Side-chain replacements in a minibinder against a GST N-terminal domain-containing protein

The binder covered a surface of helices and adjoining loops on a GST N-terminal domain-containing protein from a Clostridia bacterium. This surface combined small, mostly nonpolar residues and accessible backbone with charged arginine, lysine and glutamate side chains. The 94-residue minibinder met it with its first two helices and the loop between them.

Target sequence: MLKLYGTTACPSCRRVLEFARKHNIEVEEKDISTDEQSVKEVLEIGGKRQVPLLVDESANISMYESEEIIDYLKQKYVKEDSLLD

Starting binder sequence: SLVMKVRREILEIIKPLFKENDKLFNEVFDGSPKLQKKLAEQNKIMDLVGALEEMVEKSTSLNELLMLKSIVKENKAKLEVIKKEIEELIKAEQ

All structures and outcomes described here were computed from models of the interface rather than measured. Each variant was made from, and compared with, the best design so far, called the reference, which was initially the starting design.

The first replacement, N26P, changed a helix 1 asparagine that lay against target Q50 and hydrogen-bonded to the backbone of target V51. The variant was a poorer predicted binder and could not be placed reliably on the target. Proline lacks the side-chain amide needed for that hydrogen bond and can also distort a helix, so either effect may have contributed.

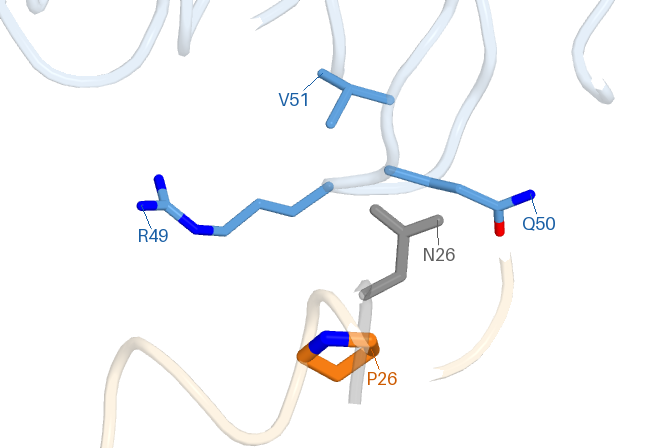
N26P laid onto the earlier design's pose, with the old side chain in gray, the new one in orange and target R49, Q50 and V51 in blue. Dashes in these pictures mark polar contacts in a single prediction; the text counts only contacts that most of the models share.

In helix 2, E57Y replaced a glutamate that formed a salt bridge with target K22. Predicted binding was essentially unchanged, and the reference was kept. The tyrosine rested against target L84 instead, suggesting that the salt bridge either contributed little or was offset by the new contact.

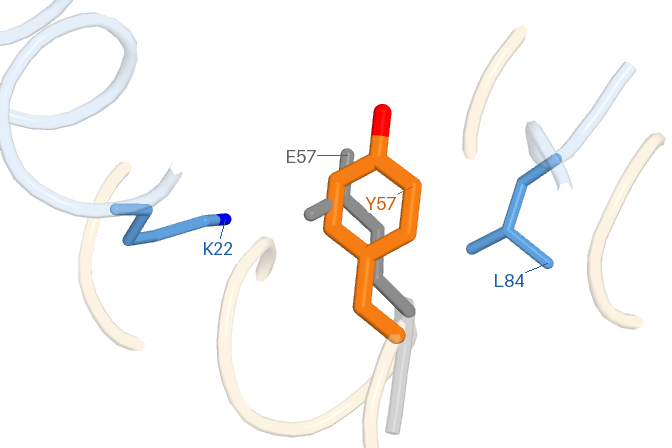
E57Y with target K22 and L84.

K15I altered a helix 1 lysine that both lay against target E67 and paired with its charge. The variant was neither a better nor a poorer predicted binder, so K15 stayed. Isoleucine preserved the contact with E67 without the salt bridge, which implied that the charge was dispensable here.

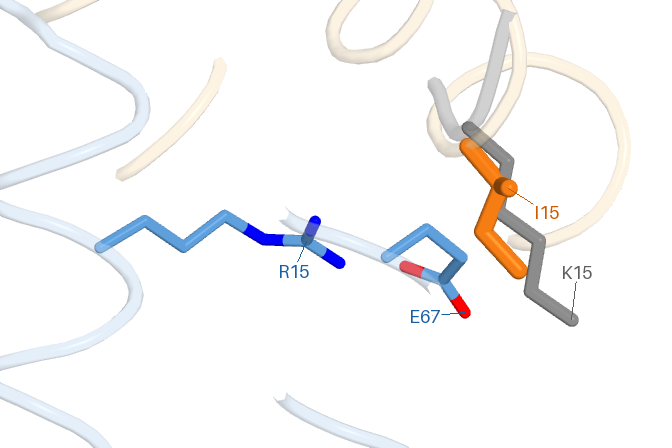
K15I with target R15 and E67.

N43M replaced a helix 2 asparagine that hydrogen-bonded to the backbone of target A9 and touched target P11. It was predicted to weaken binding, and no dependable bound arrangement emerged. The longer, nonpolar methionine cannot donate an equivalent hydrogen bond, which had probably helped position helix 2 against the target loop.

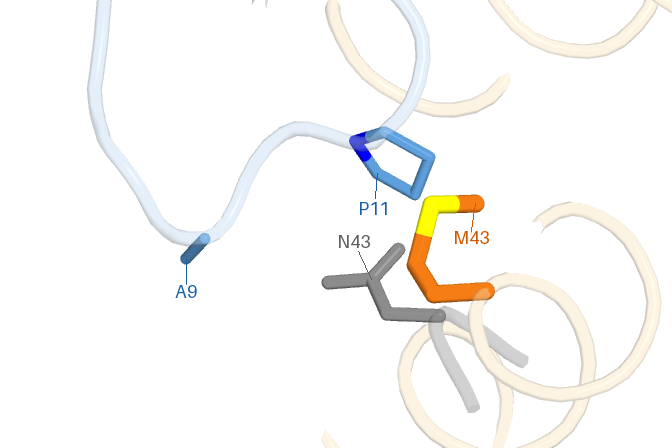
N43M with target A9 and P11.

The ring of binder F18, in helix 1, rested on target S12 and R15, and F18Q exchanged it for a polar amide. The result was a poorer predicted binder whose position on the target was uncertain. A flat aromatic ring can cover a small residue and lie along an arginine, and the flexible glutamine probably offered no comparable surface.

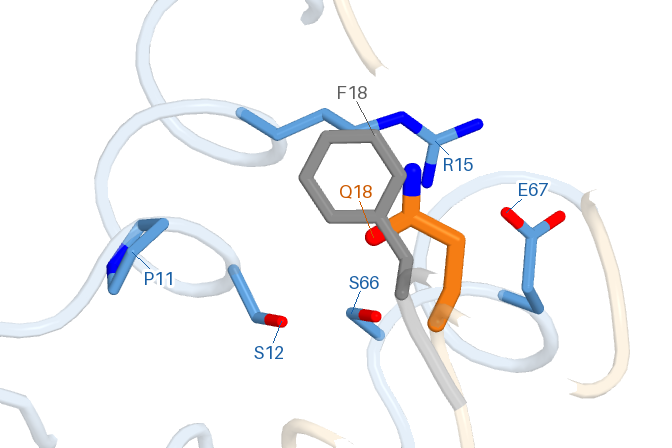
F18Q with target P11, S12, R15, S66 and E67.

E57I returned to the binder glutamate paired with target K22, this time introducing a branched nonpolar residue. Predicted binding stayed about level, and the replacement was not adopted. Isoleucine only grazed target K22 and D85. Since it supplied so little in place of the salt bridge, that bridge appeared to be a minor contributor.

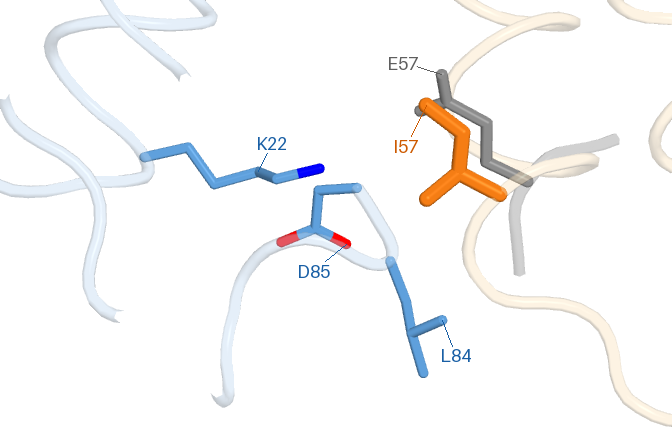
E57I with target K22, L84 and D85.

P16Q replaced a helix 1 proline that had no persistent contact with the target. The variant was a better predicted binder and became the reference. Q16 made no lasting contact either, but nearby binder F18 now also lay against target P11. The benefit was probably indirect: glutamine restores the backbone NH that proline lacks, which may have let the helix settle and present F18 more favorably.

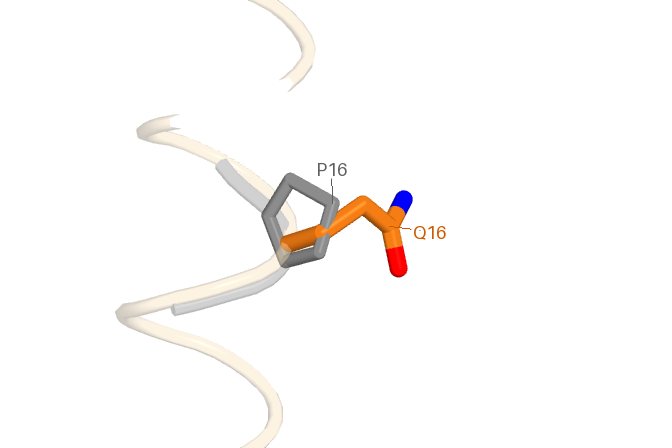
P16Q, with no target residue close enough to be drawn.

With Q16 carried forward, E54D shortened a helix 2 glutamate that formed a salt bridge with target K22. It made no appreciable difference to predicted binding and was set aside. Aspartate still paired with K22, so either length of acidic side chain seemed able to reach the flexible lysine.

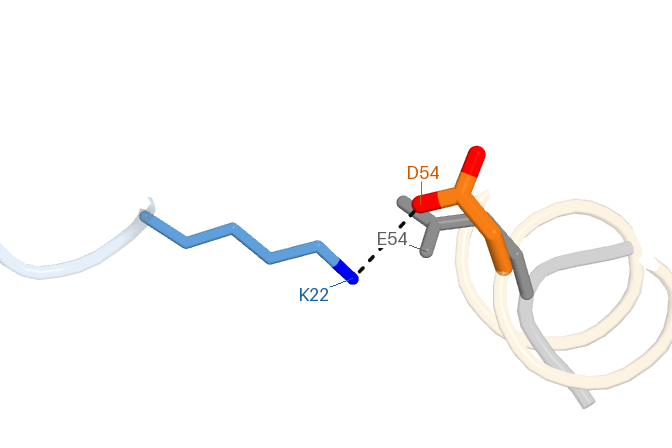
E54D with target K22.

D22E lengthened a helix 1 aspartate that hydrogen-bonded to target S12 and to the side chain and backbone of target S66, close to the like charge of target E65. This replacement was predicted to strengthen binding greatly, and P16Q/D22E became the reference. Glutamate kept those hydrogen bonds while fitting closely against target S12, P52, E65 and S66. Elsewhere, binder F18 gained a backbone hydrogen bond to target S12, binder N21 met target P11, and binder F25 reached target T7. The extra methylene probably allowed the carboxylate to engage the serines while the surrounding helix seated more snugly.

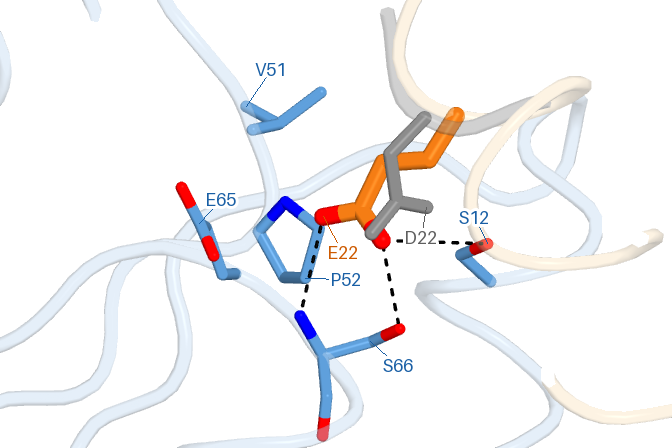
D22E with target S12, V51, P52, E65 and S66.

E54D was then tried in this reference, where binder E54 lay near the like charge of target E18 and lacked a steady salt bridge. The two designs were comparable predicted binders, and E54 was retained. Aspartate paired with target K22 but remained near E18, and the recovered bridge apparently added little.

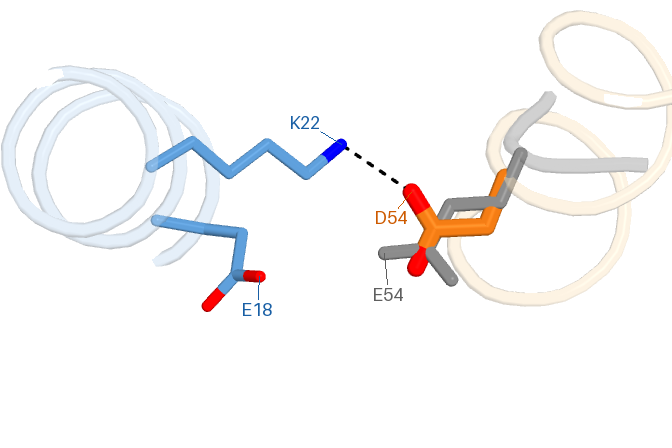
E54D with target E18 and K22.

A51E put an acidic side chain in place of a helix 2 alanine that made no regular contact with the target. Predicted binding was much the same, leaving the reference in place. The glutamate also found no steady partner, consistent with a position outside the interface.

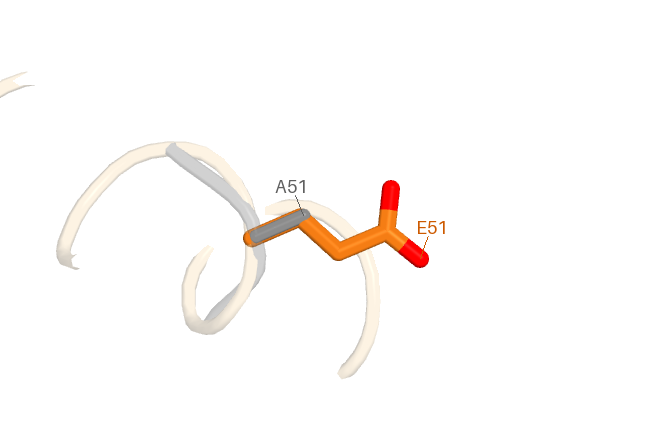
A51E, with no target residue near enough to be shown.

N26V revisited the binder asparagine that touched target Q50 and hydrogen-bonded to the backbone of target V51. The variant was a far poorer predicted binder. Valine lay against target R49 and Q50 but could not supply the hydrogen bond. Binder F18 traded its backbone hydrogen bond to target S12 for simple packing, binder N21 lost target P11, and binder E57 lost its bridge to target K22. Together with N26P, this suggested that the asparagine amide helped hold the wider interface in register.

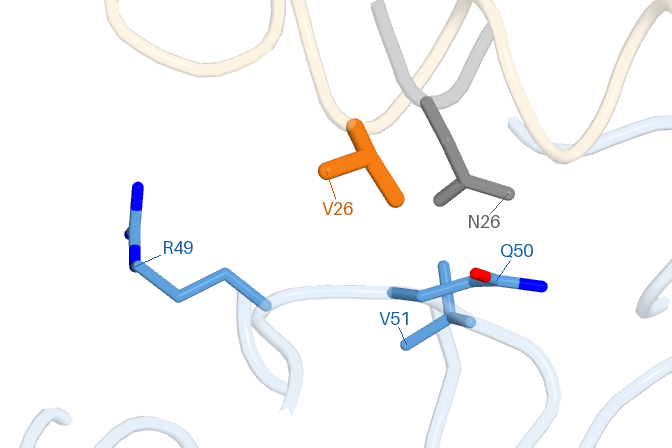
N26V with target R49, Q50 and V51.

E22R reversed the charge of the binder glutamate that hydrogen-bonded to target S12 and S66 and fitted against target P52 and E65. It was predicted to weaken binding severely, and the complex could not be modelled with confidence. Although arginine might have been attracted to E65, it is bulkier and donates hydrogen bonds, whereas this site appeared to need an acceptor.

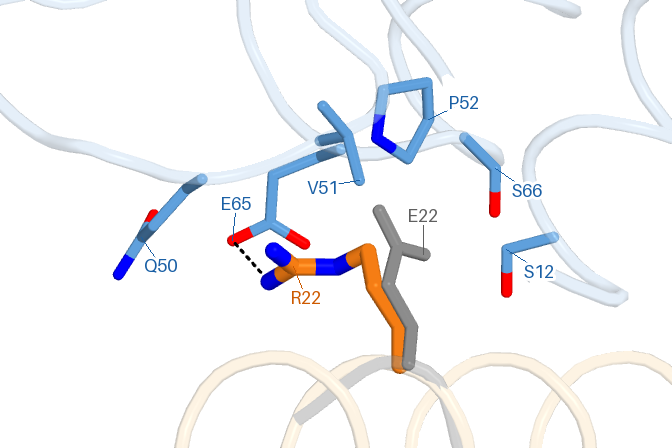
E22R with target S12, Q50, V51, P52, E65 and S66.

F25Q removed a helix 1 aromatic ring that covered target T7, A9, C10 and V51. A poorer predicted binder resulted. Glutamine retained only the contact with C10, probably because a narrow, polar side chain was ill suited to covering this largely nonpolar patch.

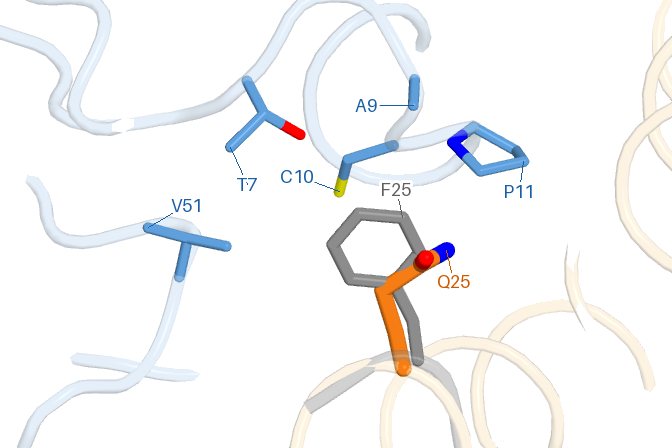
F25Q with target T7, A9, C10, P11 and V51.

E22L placed a nonpolar residue where the binder glutamate met target S12, P52, E65 and S66. The variant was a much poorer predicted binder than the reference. Leucine still touched S12 and P52, but the hydrogen bonds and the contacts with E65 and S66 were gone. Taken together, the residues tried at position 22 suggested a need for both a carboxylate and the reach of glutamate.

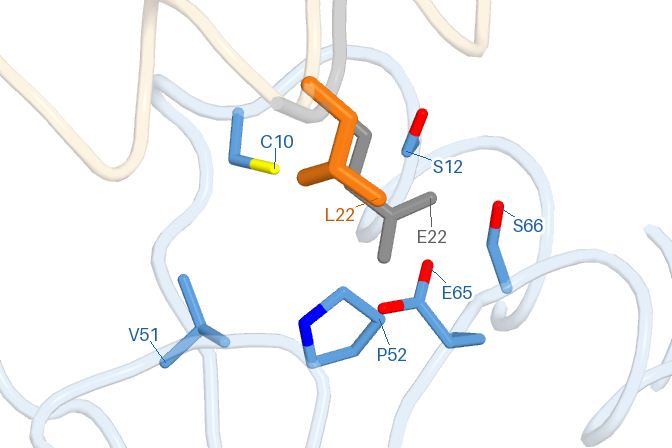
E22L with target C10, S12, V51, P52, E65 and S66.

In the binder loop, F29M replaced a phenylalanine that rested against target I32 and R49. It was predicted to strengthen binding, and P16Q/D22E/F29M became the reference. Methionine kept only the contact with R49, and binder F25 no longer reached target T7. The flexible side chain may have been easier to accommodate beside the arginine, but the contacts did not explain the gain.

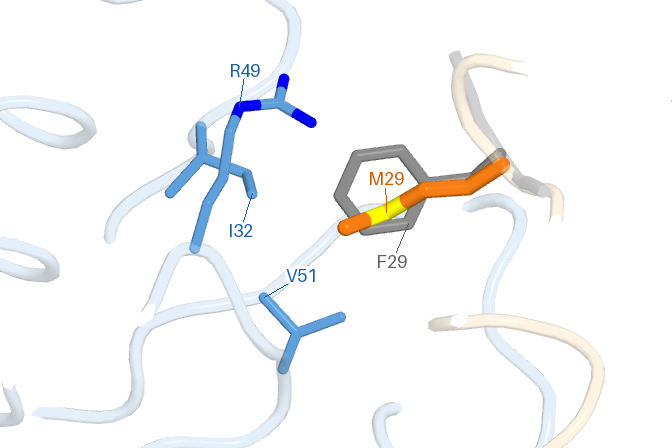
F29M with target I32, R49 and V51.

E54D was tested again with M29 present, where binder E54 paired with target K22 and lay near target E18. Predicted binding hardly moved, and the reference stood. Aspartate kept the salt bridge and was no longer close to E18, suggesting that this like-charge approach had cost little.

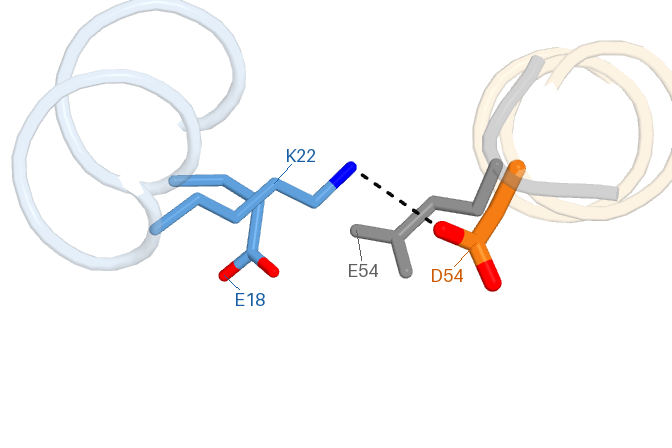
E54D beside target E18 and K22.

The best design overall was P16Q/D22E/F29M, a far better predicted binder than the starting design, with a confidently modelled interface.

Final binder sequence: SLVMKVRREILEIIKQLFKENEKLFNEVMDGSPKLQKKLAEQNKIMDLVGALEEMVEKSTSLNELLMLKSIVKENKAKLEVIKKEIEELIKAEQ

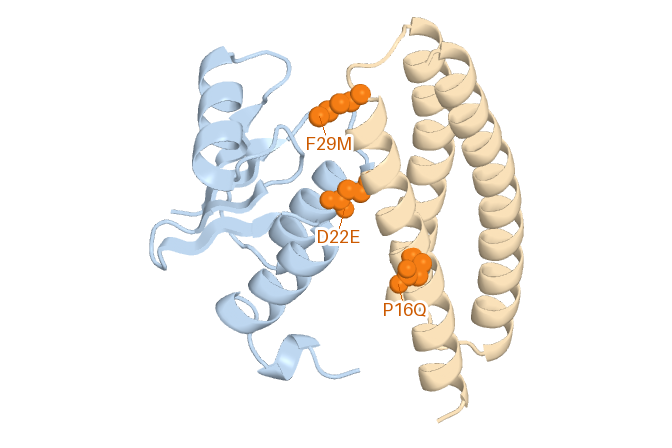
The whole final complex, with the target in pale blue, the binder in pale orange and the side chains that differ from the start as orange spheres.

The predictions favored an interface carried mainly by binder helix 1. They favored glutamate at position 22 to hydrogen-bond with target S12 and S66, and asparagine at positions 26 and 43 to engage the backbone of target V51 and A9, respectively. Phenylalanine was preferred to glutamine at binder position 18, over target P11 and R15, and at position 25, over target A9, C10 and V51. Glutamine was preferred to proline at binder position 16, probably for the sake of the helix, and methionine to phenylalanine at position 29, for reasons that remained unclear.

Binder positions 15, 51, 54 and 57 tolerated the replacements tried without predicted gain. The salt bridges from binder D30, D47 and E53 to target R49, R14 and R15, respectively, were present in the final model but went untested, as did the contacts of binder N21 and M46 with target P11. The predictions argued against proline at the tested helix 1 positions, nonpolar substitutes for the backbone-binding asparagines, loss of the rings at positions 18 and 25, and a positive or nonpolar side chain at position 22.